# A two-helix minibinder against a DUF4426 domain protein

Target, a DUF4426 domain-containing protein from Alteromonadaceae: MNKEANTKMKIKFICLSAWVIFAAISAQASAEIKKDLGDWEVHYIALTTTFLSPEIARANNIVRSGRNALVNISVLNKRTKEAQEVNITGTARNLLGTSKTLAFTQVKEGKAIYYLASVGFSDKEILRFDIDINQGRSNQNLQFQQTMYVED

Starting binder, 73 residues: SAEERDKIALAQLKALFDILKDAYDLAKDAIKNTSSDENREEFKEQAKTLSIQILPTQIKMQAVIQQLKAYHQ

Modelled complex:
């Protein structure tokens, strides 16, 4: 038996199973920040990137820093909960009016679809996010703000 | 309760993360040890897929951690 073939099959099984298991776990959790926008349920969060393991941050081209935030957006059909492929653009603006463009990257695995952007921040800075989400004739705007705290 | 569900979800996410991270490390080791260019490229693709699956798992873990802290404020 070729041990490389066994390794490939084991990893393949794990990959095929993981997104289903993740979705089941996530459906149980109450920790959801979301907003109903038209026919969509939009999940959003901004987190300092230090929670990521260094290897995973590097593999996904994310700068891991106590002064860097990851913006994660997931767009679901409100009734079916199916992940939606969308066009997404946005900005983050501080209270001084300085605006930074959010460059979103799509991450797609199995049926899961996420949109990620990075933005740097200063301690206790309030960032106002303004995000446009488009799919065909559906156009929606998500706005939220968050105070960011530098992590050591 | 919502707090109890979140504690269970976090434990489950940690277990999933451990399984995915072990598989990722296995793929990385296989990249180094394979003698075949075809197999090496396949293991590289598997490592990429696993890194993409680990990312949302860690994000959700952090979101649940923040919510668990919030219950006690």
């Amino acid at each position: 038996m070729n041990k490389e073939a066994n390794t490939k099959m084991k990893i393949k099984f794990i990959c095929l199973s993981a997104w289903v298991i993740f979705a089941a776990i996530s459906a149980q959790a109450s920790a959801e920040i979301k907003k109903d926008l038209g026919d969509w349920e939009v999940h959003y969060i901004a987190l300092t990137t230090t929670f990521l393991s260094p290897e995973i941050a590097r593999a996904n081209n994310i700068v891991r820093s106590g002064r860097n935030a990851l913006v994660n957006i997931s767009v679901l059909n409100k009734r079916t909960k199916e992940a939606q492929e969308v066009n997404i653009t946005g900005t983050a603006r501080n209270l001084l009016g300085t605006s930074k463009t959010l460059a979103f990257t799509q991450v797609k695995e199995g049926k899961a679809i996420y949109y990620l952007a990075s933005v740097g921040f200063s301690d206790k800075e309030i960032l106002r996010f303004d995000i446009d989400i488009n799919q065909g004739r559906s156009n929606q705007n998500l706005q939220f703000q968050q105070t960011m705290y530098v992590e050591d | 309760s919502a707090e109890e569900r979140d504690k269970i979800a976090l434990a489950q996410l940690k277990a999933l993360f451990d399984i995915l991270k072990d598989a990722y490390d296995l793929a990385k080791d296989a990249i180094k040890n394979t003698s075949s260019d075809e197999n090496r490229e396949e293991f590289k693709e598997q490592a990429k897929t696993l890194s993409i699956q680990i990312l949302p798992t860690q994000i959700k873990m952090q979101a649940v951690i923040q919510q668990l802290k919030a219950y006690h404020q």

The site had two parts. One was the target's helical N-terminal stretch, from Glu4 to Gln28. The other combined strand residues such as Leu47, Leu70 and Tyr114 with a nearby segment bearing Phe51, Glu55, Ile56 and Asn60. Both binder helices touched both parts.

All structures and effects described here were predicted by modelling, and none was checked by experiment. Each trial mutated the best binder so far, called the template, and was compared with it.

## The central interface and its flanks

Trial 1 combined L50T and I59L. Binder Leu50 had packed against target Ile11 and Cys15, and Ile59 against target Phe51, Leu70 and Asn72. The variant was a poorer predicted binder and was set aside. Thr50 kept only Cys15, while Leu59 retained Asn72 but exchanged Phe51 and Leu70 for Leu47. Either loss of nonpolar packing could have been responsible.

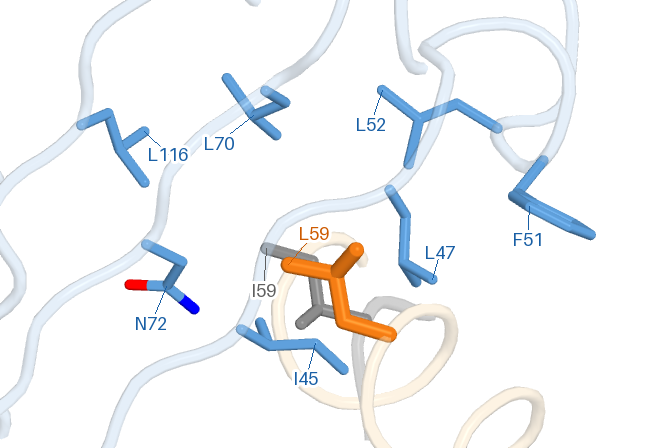
I59L among target Leu47, Phe51, Leu70 and Asn72, with the old side chain in gray, the new one in orange and target residues in blue. Each close-up shows one of several predicted models, with close polar atoms joined by dashes; the text counts only contacts that most of the models share.

Trial 2 paired K21F with Q62R. Binder Lys21 had formed a salt bridge with target Glu55, and Gln62 had rested on target Leu47 and Phe51. The pair was predicted to be beneficial, and this design became the template. Phe21 gave up the salt bridge but packed against Glu55 and Ile56. Arg62 preserved the old packing and added a salt bridge to target Glu151. Both changes were plausible gains, and this trial could not separate them.

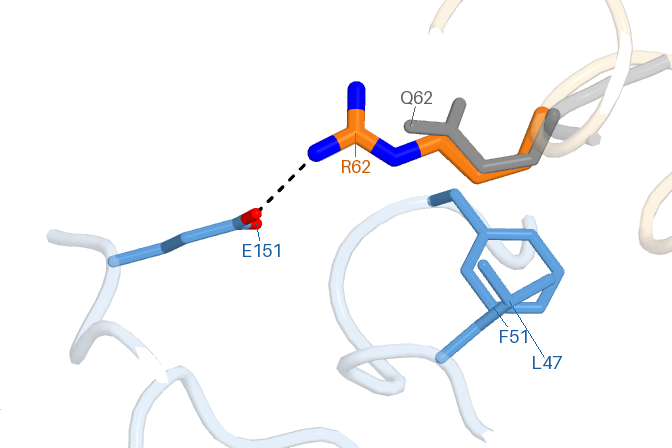
Q62R beside target Leu47, Phe51 and Glu151.

Trial 3 introduced Q46D and I54Y. Binder Gln46 had hydrogen-bonded to the backbone of target Lys8 and touched Ile11, while Ile54 had packed on target Ile56. The variant scored far below the template and was discarded. No reliable binding pose emerged, so new contacts could not be assigned. Aspartate cannot donate the hydrogen bond that glutamine can, and tyrosine is much bulkier than isoleucine, but these explanations remained conjecture.

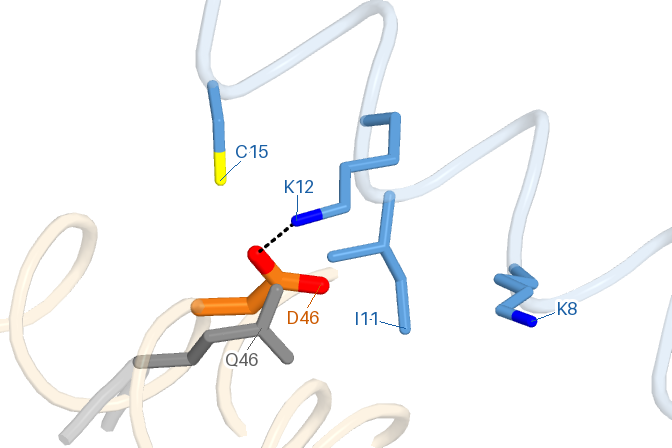
Q46D with target Lys8, Ile11, Lys12 and Cys15.

## The binder's N-terminus and the middle of helix 2

Trial 4 made the single mutation A2S, at a residue that only grazed target Ser30. It was predicted to be neutral and was not kept. Ser2 remained just as peripheral, although binder Asp6 traded its packing on Ser30 for a hydrogen bond. The position probably lay too far out to matter.

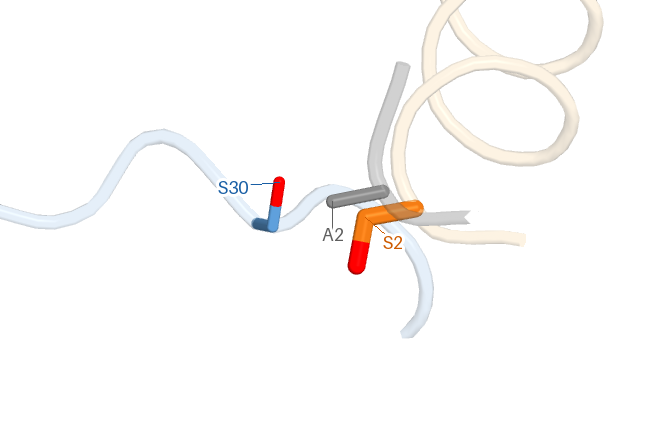
A2S near target Ser30.

In trial 5, P56M replaced a helix 2 proline that had packed against target Phe22 and Tyr114. The mutation was expected to enhance affinity and was carried into the template. Met56 retained both aromatic partners and reached target Leu116, which binder Leu55 ceased to touch. The long, flexible side chain probably filled this hydrophobic space more fully. Removing proline also restored a backbone NH, which may have steadied the helix.

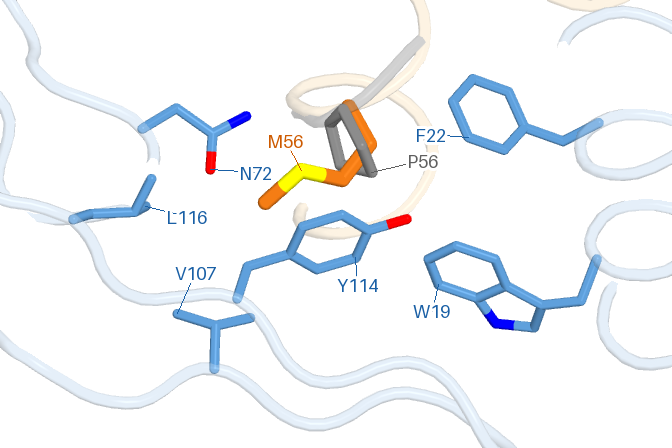
P56M among target Phe22, Tyr114 and Leu116.

Trial 6 combined I54Y and I59Y. Binder Ile54 had contacted target Ile56, and Ile59 had contacted target Phe51 and Leu70. The result was a much poorer predicted binder, and the template stood. Tyr54 merely brushed Phe51. Tyr59 lay against a different set of target residues, Ile33, Ile45, Ala46 and Leu47, and hydrogen-bonded to Gln146. Binder Phe21 also lost target Ile56, and binder Lys28 lost its salt bridge to target Glu55. The large rings apparently displaced the helices. Tyr54 had now appeared in two strongly unfavorable variants, though never alone.

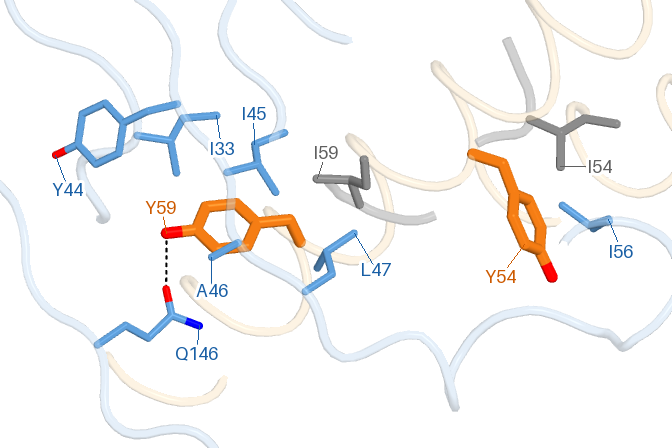
I59Y and I54Y with target Ile33, Ile45, Leu47, Ile56 and Gln146.

## Contacts with the target's helices

Trial 7 made two conservative mutations, Y24F and E42Q. Binder Tyr24 had packed on target Glu55 and Ile56, while Glu42 had formed a salt bridge with target Lys8. Together they were expected to reduce affinity sharply, and neither was retained. In the altered pose, neither Phe24 nor Gln42 held a consistent contact with the target. The hydroxyl, the charge or both may have helped to position the binder.

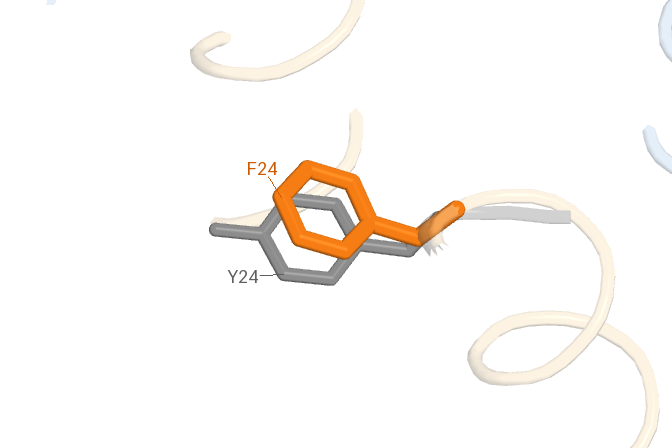
Y24F with the old binder superimposed on the new pose, where no target residue was close enough to be drawn.

Trial 8 tested Q53H with A63S. Binder Gln53 had hydrogen-bonded to the backbone of target Cys15 and packed on Cys15 and Glu109, whereas Ala63 had scarcely reached target Ala31 and Ile45. The variant scored level with the template, which was kept. His53 moved onto target Ala18 and Trp19, perhaps offsetting the lost hydrogen bond with ring packing. Ser63 stayed marginal.

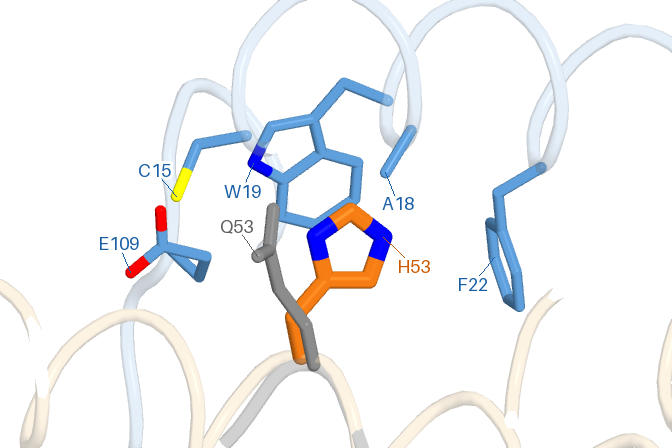
Q53H among target Cys15, Ala18, Trp19 and Glu109.

## Helix 2 near the target's strands

Trial 9, R62A, shortened the arginine that had packed on target Leu47 and Phe51 and paired with Glu151. The change was predicted to be neutral, and Arg62 stayed. Ala62 still touched both hydrophobic residues, and binder Gln66 gained contacts with target Ile45 and Ala46. The salt bridge thus seemed dispensable. This pointed toward Phe21 as the source of the gain in trial 2, although K21F was never tested alone.

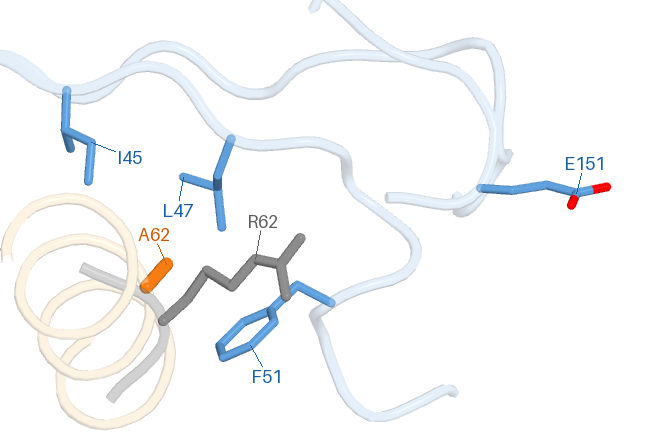
R62A beside target Leu47, Phe51 and Glu151.

In trial 10, K60S removed a lysine that had lain against target Phe22 and Ser26 and formed a salt bridge with Glu32. Predicted affinity was essentially unchanged, and the mutation was dropped. Ser60 kept only Phe22. This ion pair probably contributed little, as is common where water competes for both charges.

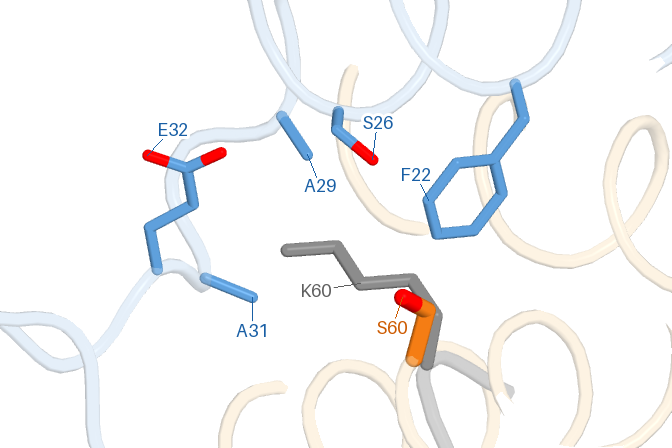
K60S near target Phe22, Ser26 and Glu32.

Trial 11 changed position 59 alone, with I59T. The binder's isoleucine had packed on target Phe51 and Leu70. The mutation was predicted to be deleterious and was rejected. Thr59 made only glancing contact with target Leu47, Leu70 and Asn72, and a new hydrogen bond from binder Gln53 to target Glu109 did not make up the difference. Threonine is β-branched like isoleucine, but smaller and polar. Since leucine and tyrosine had also lost Phe51 and Leu70, the patch probably favored isoleucine's particular size and shape.

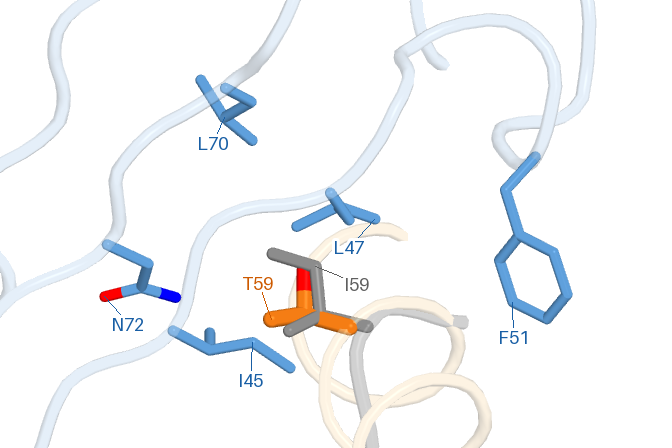
I59T among target Leu47, Phe51, Leu70 and Asn72.

## Along the length of helix 2

Trial 12, N39R, replaced an asparagine that had hydrogen-bonded to target Glu4 and Lys8. The variant was neither a better nor a poorer predicted binder and was not adopted. Arg39 only skimmed target Met1, Glu4 and Ala5, forming no salt bridge. The original hydrogen bonds, at the end of the interface, were apparently expendable.

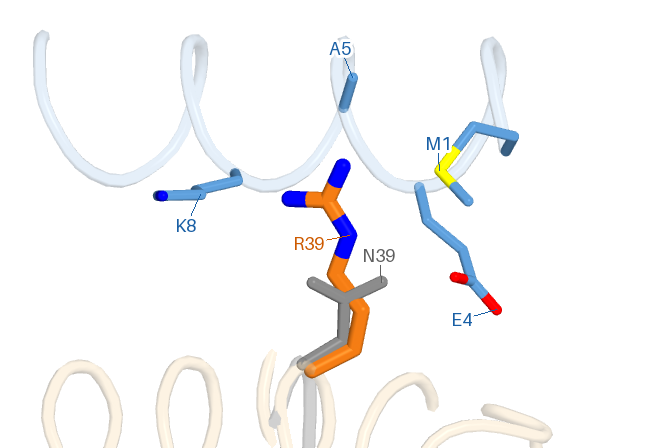
N39R near target Met1, Glu4, Ala5 and Lys8.

Trial 13 joined L13M in helix 1 to Q53F. Binder Leu13 had packed on target Phe22 and Ile25, and Gln53 had engaged target Cys15 and Glu109. The pair was predicted to be neutral, leaving the template unchanged. Met13 lost Phe22, while Phe53 spread across target Cys15, Ala18, Trp19, Phe22 and Glu109 at the cost of the backbone hydrogen bond. Gains and losses may have cancelled.

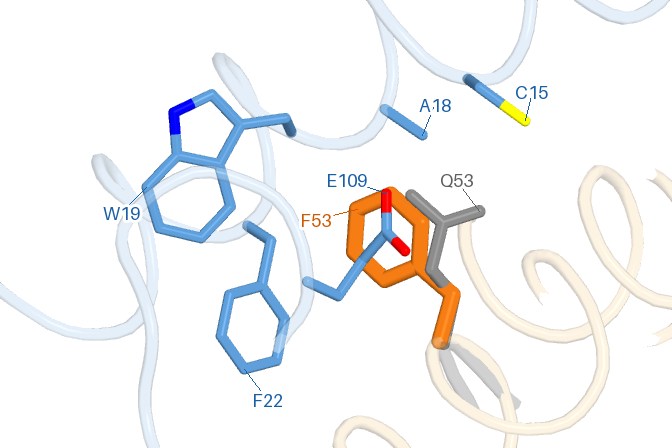
Q53F among target Cys15, Ala18, Trp19, Phe22 and Glu109.

Trial 14 made Q66K and Y71S near the binder's C-terminus, where Gln66 had lightly touched target Leu47 and Tyr71 target Ser30. The variant scored about the same as the template and was not pursued. Lys66 hydrogen-bonded to target Gln146, and Ser71 had no lasting contact. Both positions were probably too peripheral to have much influence.

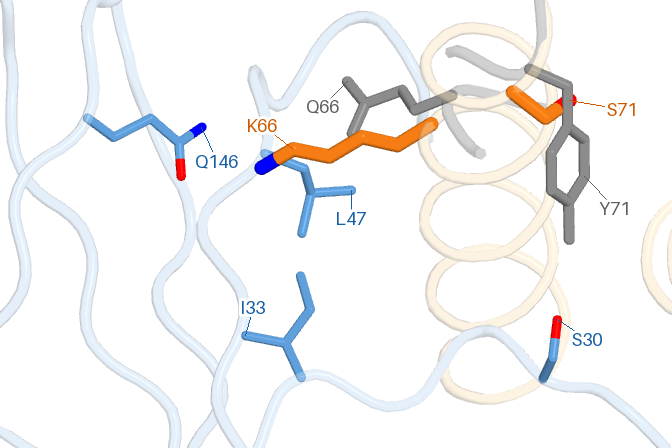
Q66K and Y71S with target Ser30, Ile33, Leu47 and Gln146.

In trial 15, S51W replaced a serine whose backbone had hydrogen-bonded to target Asn60. The mutation was predicted to be strongly deleterious, and Ser51 was retained. Trp51 packed on target Ile56 and Asn60, but the hydrogen bond disappeared, binder Phe21 lost Ile56 and binder Leu55 lost Asn60. The indole probably wedged apart surfaces that a small residue had allowed to meet.

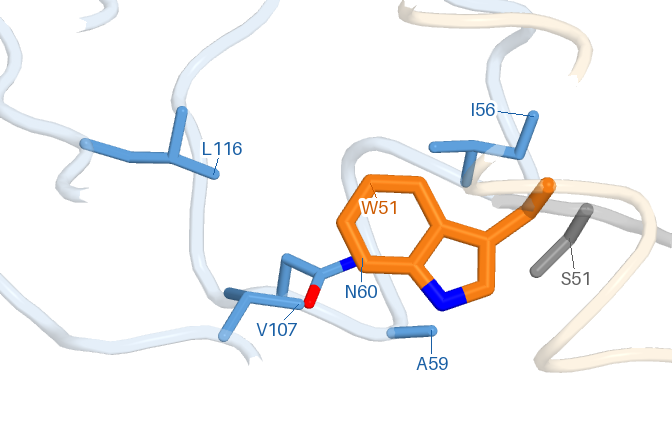
S51W beside target Ile56, Ala59 and Asn60.

Trial 16, T49I, altered a threonine that had rested on target Cys15. No appreciable change in affinity was predicted, and the template was kept. Ile49 touched the same cysteine and found no further partner, so its added hydrophobicity apparently had little to act on.

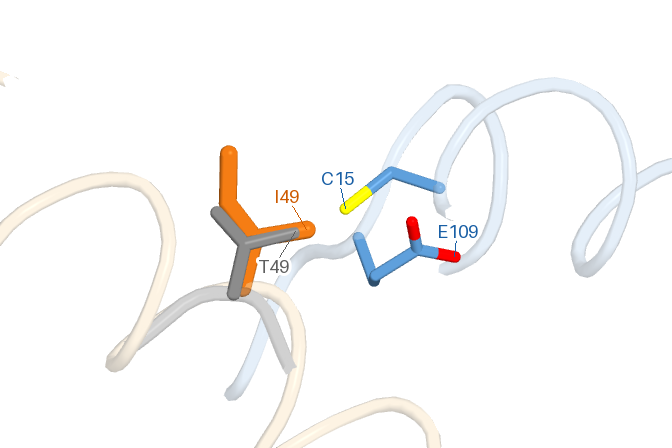
T49I near target Cys15 and Glu109.

## The resulting interface

The best design was the template from trial 5, carrying K21F, P56M and Q62R. It was a far better predicted binder than the starting design, and its interface was modelled with confidence.

Final binder: SAEERDKIALAQLKALFDILFDAYDLAKDAIKNTSSDENREEFKEQAKTLSIQILMTQIKMRAVIQQLKAYHQ

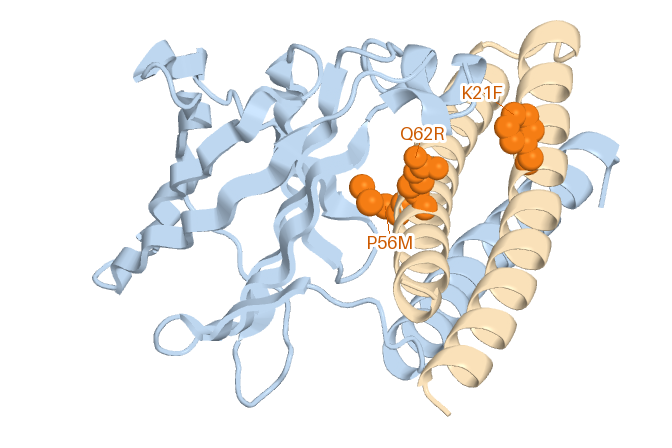
The whole final complex, with the target in pale blue, the binder in pale orange and the side chains that differ from the start as orange spheres.

## What the target wants from a binder

The predictions favored closely fitted hydrophobic packing in the middle of helix 2. The firmest evidence supported methionine at binder position 56, against target Phe22, Tyr114 and Leu116; isoleucine at 59, against target Phe51 and Leu70; and a small residue at 51, where the backbone met target Asn60.

Paired mutations gave weaker support for binder Phe21, Tyr24 and Ile54 around target Ile56, and for binder Glu42, Gln46 and Leu50 along target Lys8, Ile11 and Cys15. Binder positions 2, 39, 49, 53, 60 and 62, among others, tolerated the substitutions tried, and the salt bridges to target Glu32 and Glu151 appeared optional.

The models argued against tryptophan at binder position 51, threonine at 59, tyrosines at 54 and 59 together, and the joint loss of the Tyr24 hydroxyl and Glu42 charge. New contacts were no advantage when they came at the expense of the existing fit.